# Reading an antibody interface on ribosomal protein eL22

The surface this antibody covers has two neighbouring parts. One is an acidic stretch running into a loop, with hydrophobic side chains alongside; the other is a strand and loop bearing arginine, serine and lysine. Both belong to the large ribosomal subunit protein eL22 of bony vertebrates.

Target: MKQVLKFTLDCTHPVEDGIMDAANFEQFLQERIKVNGKAGNLGGGVVTIERSKSKITVTSEVPFSKRYLKYLTKKYLKKNNLRDWLRVVANSKESYELRYFQINQDEEEEEEED

Starting antibody Fv: VH: DVQLQESGPSLVKPSQTLSLTCSVTGDPIKVKLLSWIRKFPGNRLEYMGYVNFIDMQYYNPSLKSRISITRDTSKNQYYLDLNSVTTEDTATYYCANIYRGYWGQGTLVTVSA VL: DIVLTQSPATLSVTPGNSVSLSCRASQSIRNFLHWYQQKSHESPRLLIKFASERFSGIPSRFSGSGSGTDFTLSINSVETEDFGMYFCQQSYQQPFTFGGGTKLEIK

Co-folded model of the target and the binder:
Amino acid sequence: MKQVLKFTLDCTHPVEDGIMDAANFEQFLQERIKVNGKAGNLGGGVVTIERSKSKITVTSEVPFSKRYLKYLTKKYLKKNNLRDWLRVVANSKESYELRYFQINQDEEEEEEED
Amino acid sequence: DVQLQESGPSLVKPSQTLSLTCSVTGDPIKVKLLSWIRKFPGNRLEYMGYVNFIDMQYYNPSLKSRISITRDTSKNQYYLDLNSVTTEDTATYYCANIYRGYWGQGTLVTVSA
Amino acid sequence: DIVLTQSPATLSVTPGNSVSLSCRASQSIRNFLHWYQQKSHESPRLLIKFASERFSGIPSRFSGSGSGTDFTLSINSVETEDFGMYFCQQSYQQPFTFGGGTKLEIK
């Protein structure tokens, strides 16, 4: 029996506020996700990426870690100068959410807890 | 509740700059992105662009050399400038947050000699 | 740019009857299709988000369906207040685009 892994990244707020282009982010993931050491083809379809209502869902028939999705998302945010605004926060075992960085800079960031 | 209202001249001469203001009342903190949309005679709608709460802008490539969208947070106002207008820019102009369904009433701008 | 083609251009209906309005996209936009109503001298009113999600306060007689390239707005038992223009709009990629509209008028 093939075990299917499904991870969701909720980009609703930054996409609706015009900070982040969801189509551009989806394309970045398509280009960067490696399967058996190769990027750019999603392992010939063993990994799929879907975008719905500003949520990105990665479905994988092969080993794929939630932390790998977080890693790639952080690289995207840095590349697009969004790290000052957005943090990748786990909101379940199978999901992440992009939350705004708290403007009050006296508080610790939850991102450090991963 | 958020209310949006466009203001500015109703008549602009060709080659001039069309300048409009969108005023936000009610709960302006909820408007994190403000778009400008125009409706031409004949009911064609065109998405012009946006500015968001951190001053990132998007401009429709069809307008990019002529359009500027800015804001003033102290006044809860957003601005549209469209340079070098022609009669083809005659339209009703709306400010909106289309994701949240807030639209202004629209203002008709006529470009005529 | 993604072209949205609405049909028919004009749809005449007797109040109480049901109608369907079509919107076709020039490429897949998945479910990133939204429906607006615009009556004379009013601003557009958001009816349906993401192909099928009714916006807050919209009567249940309005419903949306479809995905990919073919989308439908359905109005069950049209009321006199429903006459006006209907537009679809895609948010799949910039620039966002609108369909040419369907005029719903009394028969």

Residues are numbered sequentially along each chain, not by an antibody scheme. The heavy chain meets target Glu16 to Ile19, Trp85 and Tyr100, while the light chain meets target Glu26 and Arg51 to Lys53.

Every structure and binding effect here comes from prediction, not measurement. Each candidate is built on and compared with the reference, the best design so far.

## Heavy K32G and Y99K

Heavy Lys32 rests against target Asp17, and heavy Tyr99 against target Glu16. How is predicted binding affected by K32G with Y99K?

Very negatively. The model cannot place the antibody reliably. Lysine might seem suited to the acidic patch, but the pair removes a ring and a long side chain that both provided packing. Either loss could matter.

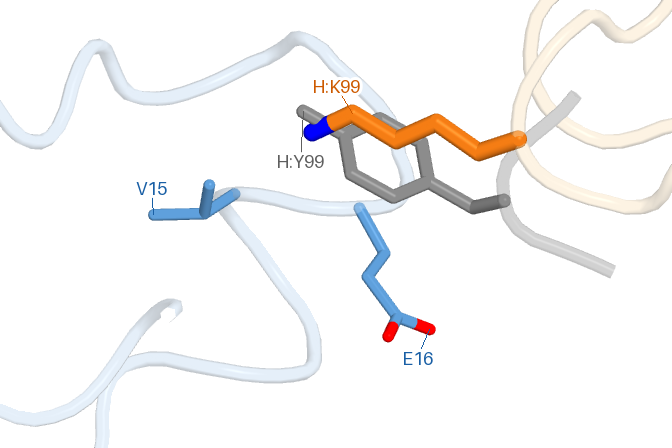
Heavy Y99K near target Val15 and Glu16, with the old side chain gray, the new one orange and target residues blue. These views use one predicted model apiece and draw its polar contacts as dashes; the text follows the consensus of the predictions, so the two can differ.

## Light F50A

Light Phe50, in CDR-L2, lies against target Lys53. What is the expected affinity change for F50A?

A large decrease, with no dependable binding arrangement. An aromatic face makes a good bed for lysine's hydrocarbon stem, and alanine probably leaves it unsupported.

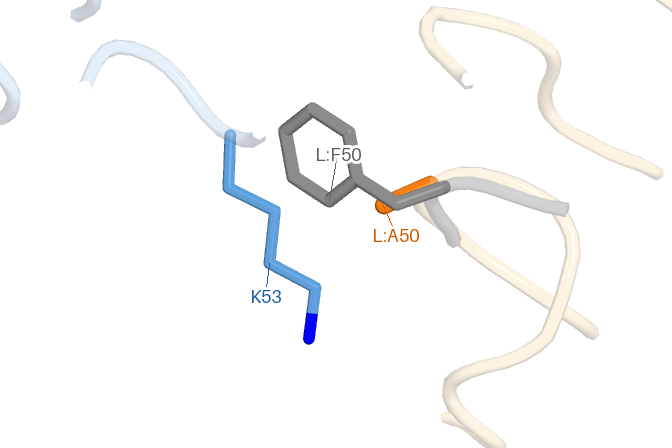
Light F50A, overlaid on the reference pose, beside target Lys53.

## Heavy F53L, light N31R and F50G

Heavy Phe53 nestles among target Ile19, Trp85 and Tyr100. Light Asn31 hydrogen-bonds to target Ser52, and light Phe50 supports Lys53. In short, what should F53L, N31R and F50G do together?

They are expected to diminish binding greatly, and the docking becomes uncertain. Losing light Phe50 could suffice, as the alanine candidate suggests, so the other mutations cannot be judged.

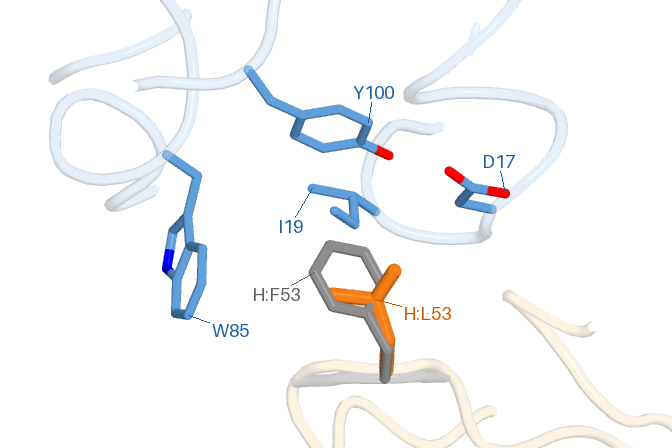
Heavy F53L, overlaid on the reference pose, with target Asp17, Ile19, Trp85 and Tyr100.

## Heavy P28V and L33V, light R30S

Heavy Pro28 has no lasting target contact, and heavy Leu33 touches target Asp17. Light Arg30 forms a salt bridge with target Glu26 but sits near the likewise positive Arg51. How does modelled binding respond to P28V, L33V and R30S?

Positively, and this candidate becomes the reference. Heavy Val28 stays off the target, Val33 still touches Asp17, and light Ser30 hydrogen-bonds to the target Arg51 backbone. Relief from repulsion may outweigh the lost salt bridges, to Glu26 and between heavy Arg100 and Asp17, though no mutation is tested alone.

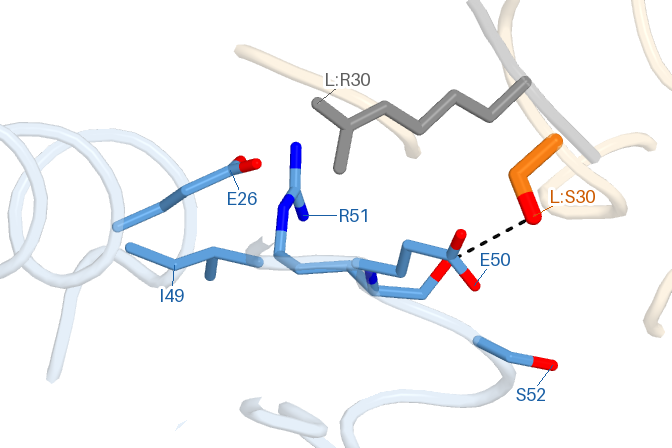
Light R30S with target Glu26 and Ile49 to Ser52.

## Heavy N52D and F53V, light N31Q

Heavy Asn52 hydrogen-bonds to the backbone of target Asp17 and Gly18, heavy Phe53 fills the hydrophobic patch, and light Asn31 bonds to target Ser52. What affinity change is predicted for N52D, F53V and N31Q?

A steep decrease, leaving no trustworthy pose. Aspartate lacks asparagine's hydrogen-bond donor and brings negative charge to an acidic region; valine is smaller than the ring, and glutamine longer than asparagine. Any of these could contribute.

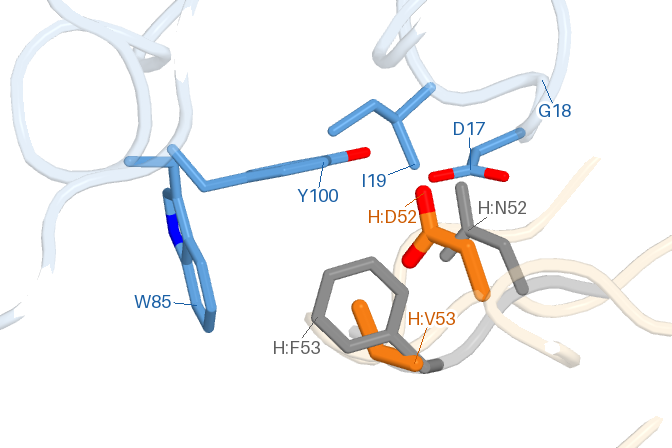
Heavy F53V and N52D with target Asp17, Gly18, Ile19, Trp85 and Tyr100.

## Heavy K32G and Y99A, light F50I

Heavy Lys32, heavy Tyr99 and light Phe50 lean on target Asp17, Glu16 and Lys53, respectively. Briefly, what is the expected effect of K32G, Y99A and F50I?

Much weaker binding, without a settled placement. Both chains give up packing surface at once, so this cannot show whether isoleucine alone could replace the light-chain ring.

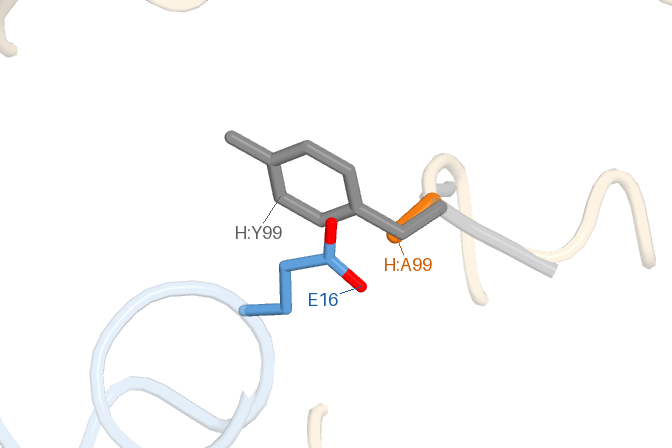
Heavy Y99A, overlaid on the reference pose, beside target Glu16.

## Heavy M56Q

Heavy Met56, in CDR-H2, lies against target Ile19. How is computed binding affected by M56Q?

Very negatively. Glutamine only grazes target Gly18, Ile19, Asn80 and Leu82. Heavy Val33 picks up Gly18, but heavy Asn52 loses its bond to the Asp17 backbone. Although similar in length to methionine, polar glutamine seems a poor partner for isoleucine.

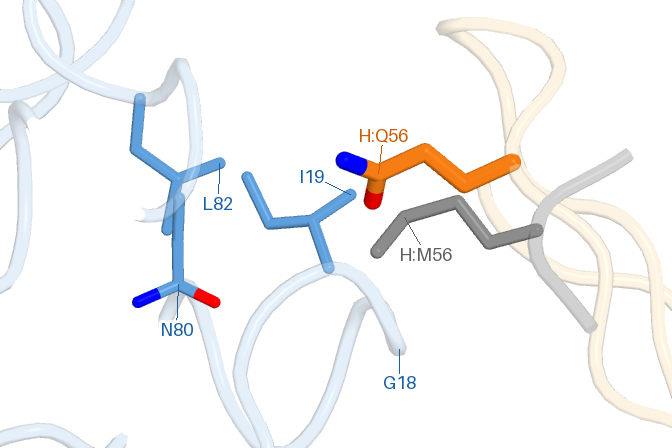
Heavy M56Q with target Gly18, Ile19, Asn80 and Leu82.

## Light E53Y

Light Glu53 forms a salt bridge with target Lys53. What is the expected affinity change for E53Y?

A large decrease, and the model finds no convincing complex. The lysine apparently needs a negative partner for its tip as well as a ring along its stem, and tyrosine supplies no charge.

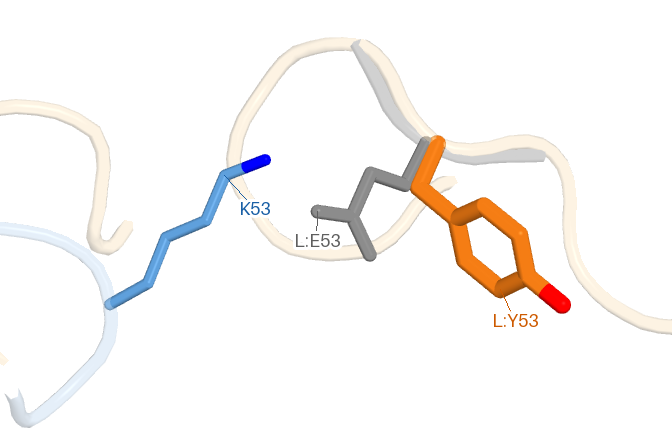
Light E53Y, overlaid on the reference pose, beside target Lys53.

## Heavy Y50W

Heavy Tyr50 sits against target Gly18 and hydrogen-bonds to its backbone. What should Y50W do?

It is predicted to weaken binding sharply, leaving the pose in doubt. Glycine allows a close approach, and tryptophan, bulkier and without the hydroxyl, probably cannot reproduce the fit.

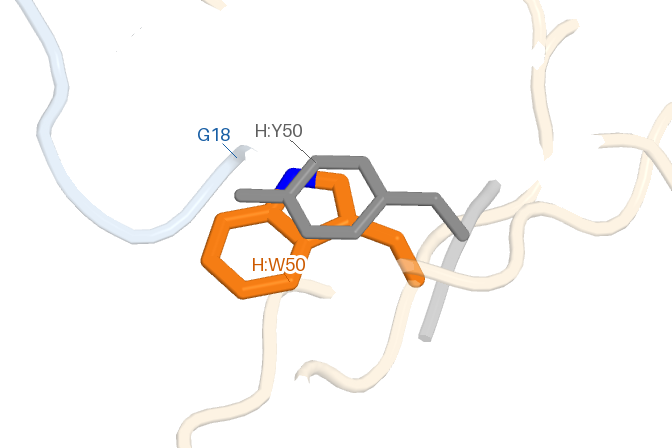
Heavy Y50W beside target Gly18.

## Light S30T, N31Y and F50N

Light Ser30 bonds to the target Arg51 backbone, light Asn31 to Ser52, and light Phe50 cushions Lys53. How does predicted binding fare with S30T, N31Y and F50N?

Far worse, with no reliable docking. Removing the Phe50 ring is again a sufficient explanation, although the larger residues in CDR-L1 might also crowd the target strand.

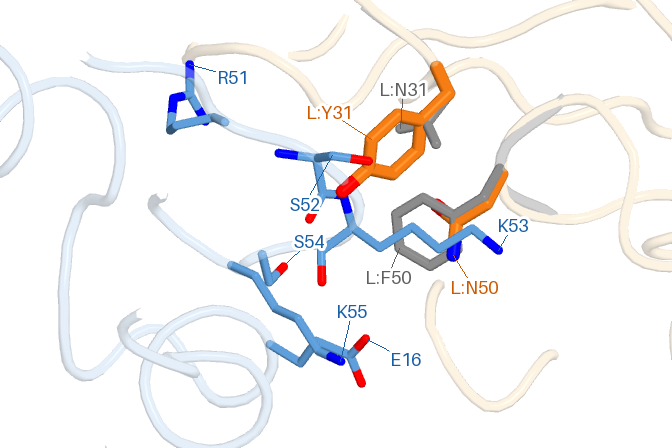
Light N31Y and F50N, overlaid on the reference pose, with target Glu16 and Arg51 to Lys55.

## Light F32N and Q94L

Light Phe32 lies across target Arg51 and Ser52, while light Gln94 makes no consistent contact. What affinity change is expected from F32N with Q94L?

A large increase, making this the new reference. Light Asn32 settles against target Lys53, and light Leu94 just brushes target Asp21. A small polar residue may suit this polar stretch better than a ring, but the mutations share the credit.

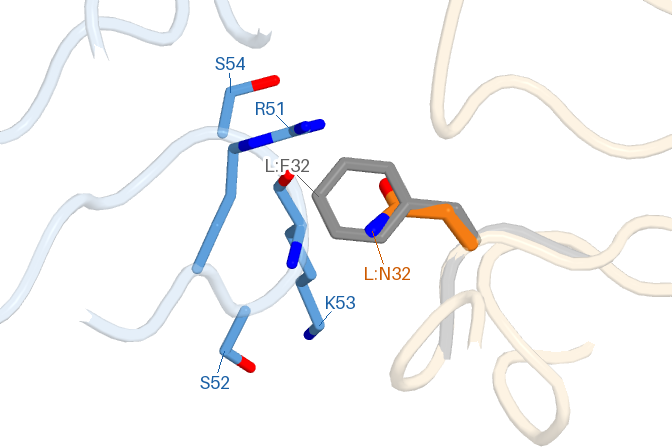
Light F32N with target Arg51, Ser52, Lys53 and Ser54.

## Heavy F53Y

Heavy Phe53 contacts target Ile19, Trp85 and Tyr100. What is the short prediction for F53Y, which adds only a hydroxyl?

Greatly diminished binding. The antibody shifts, and tyrosine keeps Ile19 but loses Trp85 and Tyr100. The hydrophobic patch likely has no room, or no partner, for a polar tip.

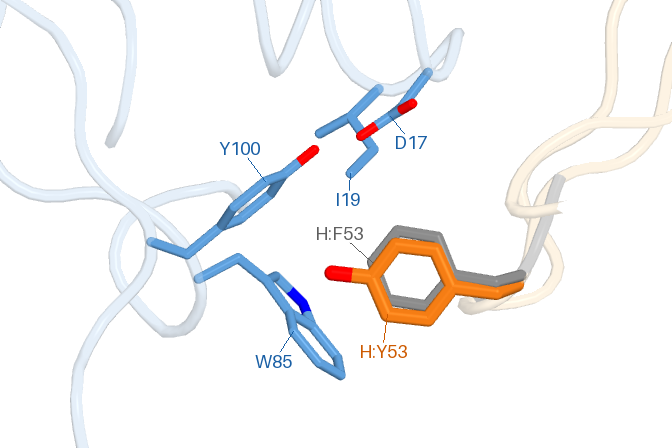
Heavy F53Y with target Asp17, Ile19, Trp85 and Tyr100.

## Light F50R

Light Phe50 still supports target Lys53. How is modelled binding affected by F50R?

Very negatively, and no firm pose emerges. Arginine both removes the aromatic face and puts positive charge beside the lysine, either of which could explain the drop.

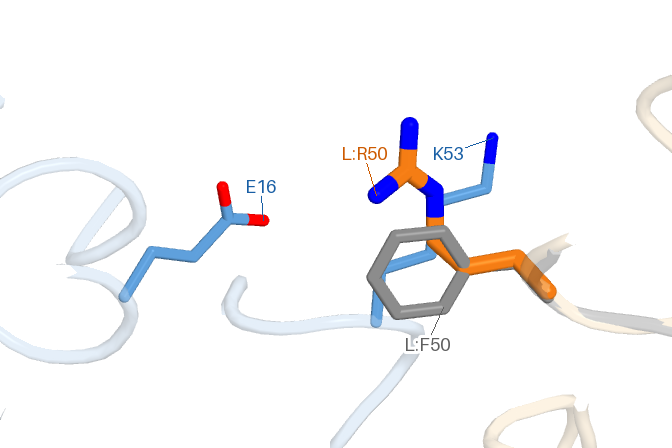
Light F50R, overlaid on the reference pose, with target Glu16 and Lys53.

## Heavy I98L, light S91D

Heavy Ile98 has no regular target contact, and light Ser91 only skims target Arg51. What is the expected affinity change for I98L with S91D?

None to speak of, so the reference stays. Neither new residue holds a contact with the target. The added negative charge presumably lies too far from Arg51 to help.

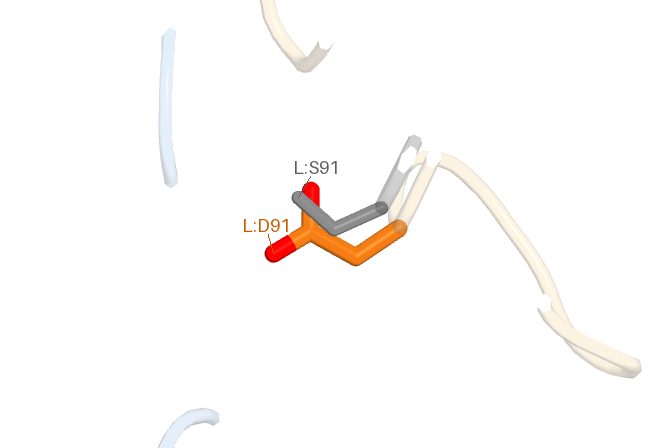
Light S91D, with no target residue close enough to be drawn.

## Light N31D

Light Asn31 now hydrogen-bonds to target Ser52 and the Lys53 backbone. Put briefly, what should N31D do?

It is expected to enhance binding, and it is carried into the reference. Aspartate keeps those bonds and adds packing against both residues. It probably preserves asparagine's short reach while bringing negative charge to a positive region, though no salt bridge appears.

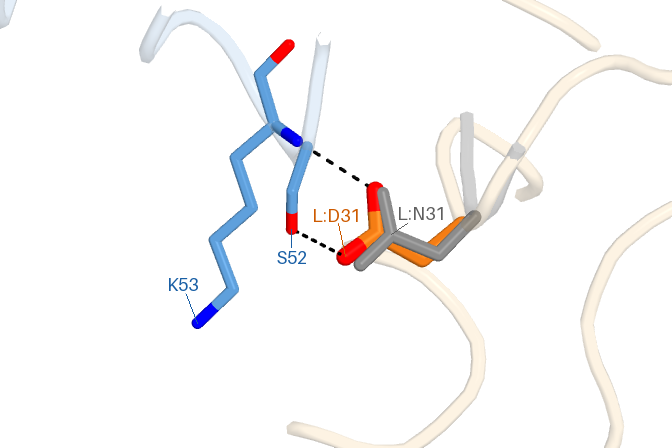
Light N31D with target Ser52 and Lys53.

## Light D31E and Y92I

Light Asp31 fits against target Ser52 and Lys53. Light Tyr92 rests on target Arg51 and bonds to it through its own backbone. How does predicted binding respond to D31E with Y92I?

Very negatively. Light Glu31 keeps the Ser52 bond and gains a salt bridge to Lys53, but loses the packing and the Lys53 backbone bond. Light Ile92 still touches Arg51, without the hydrogen bond. Close fit seems worth more than the new charge pair, though either mutation may be responsible.

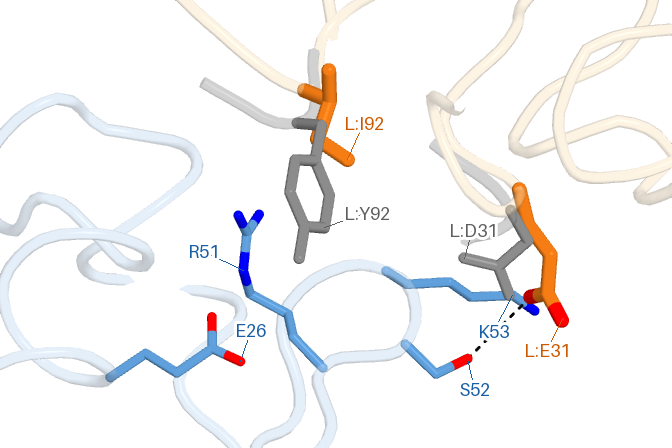
Light D31E and Y92I with target Glu26, Arg51, Ser52 and Lys53.

## Heavy K32R

Heavy Lys32 lies against target Asp17. What affinity change is computed for K32R?

Hardly any, and lysine is retained. Arginine keeps the packing and adds a salt bridge to Asp17. The cost of stripping water from both charges may cancel the benefit.

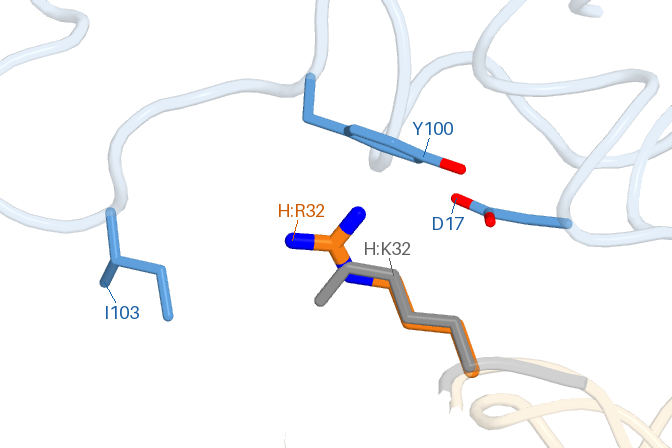
Heavy K32R with target Asp17, Tyr100 and Ile103.

## Heavy K32R and Y99I

Heavy Lys32 touches target Asp17, and heavy Tyr99 touches Glu16. In short, what is expected of K32R with Y99I?

No real effect on binding, so neither is adopted. Heavy Arg32 again bridges to Asp17, Ile99 packs against Glu16, and heavy Phe53 gains contact with Asp17. Since K32R alone is neutral, position 99 appears to need some bulk more than a ring specifically.

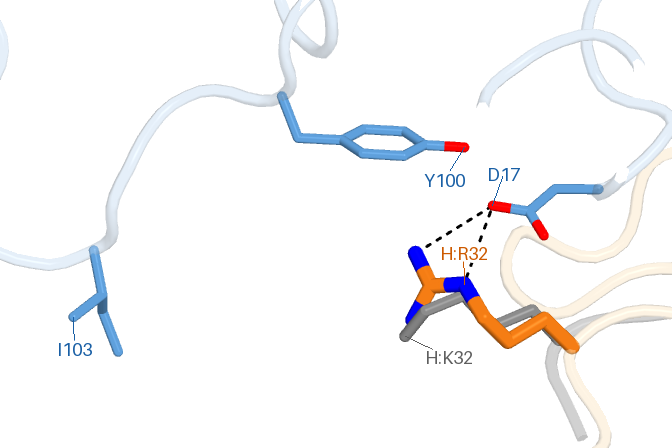
Heavy K32R, from the pair with Y99I, near target Asp17, Tyr100 and Ile103.

## The resulting design

The best design carries heavy P28V and L33V with light R30S, N31D, F32N and Q94L. It is predicted to bind far better than the start, with a confidently modelled interface in which light Asn32 also bonds to the target Lys53 backbone.

Final antibody Fv: VH: DVQLQESGPSLVKPSQTLSLTCSVTGDVIKVKVLSWIRKFPGNRLEYMGYVNFIDMQYYNPSLKSRISITRDTSKNQYYLDLNSVTTEDTATYYCANIYRGYWGQGTLVTVSA VL: DIVLTQSPATLSVTPGNSVSLSCRASQSISDNLHWYQQKSHESPRLLIKFASERFSGIPSRFSGSGSGTDFTLSINSVETEDFGMYFCQQSYQLPFTFGGGTKLEIK

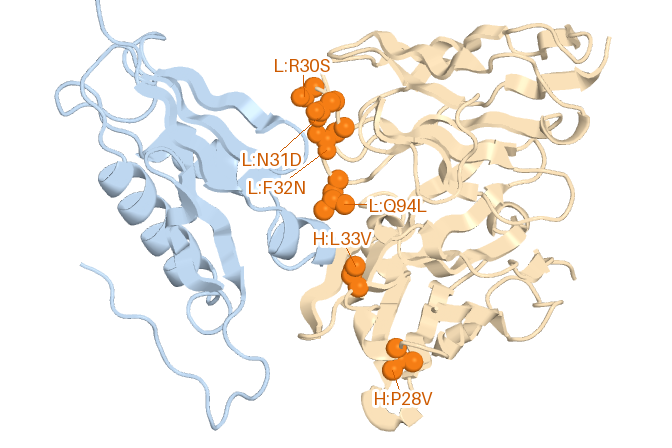
The whole final complex, target pale blue and antibody pale orange, with side chains that differ from the start as orange spheres.

## What eL22 wants from a binder

Around target Ile19, Trp85 and Tyr100, the predictions favor nonpolar side chains: heavy Phe53, Ile54 and Met56. Adding a hydroxyl at 53 or an amide at 56 is costly. The backbone of target Asp17 and Gly18 is served by hydrogen bonds from heavy Tyr50 and Asn52, and tryptophan at 50 is strongly disfavored.

At target Lys53, they favor a ring from light Phe50 and a negative charge from light Glu53; every candidate replacing either fares far worse. Along target Arg51 to Lys53, they favor short polar residues that can reach the backbone, namely light Ser30, Asp31 and Asn32, with light Tyr92 on Arg51. Of the gains there, only Asp31 is tested alone.

Heavy positions 32 and 99 seem more tolerant, accepting arginine and isoleucine, although candidates with glycine at 32 and a change at 99 fare badly. Above all, the predictions favor keeping close packing and backbone hydrogen bonds, and they argue against trading these for an extra salt bridge.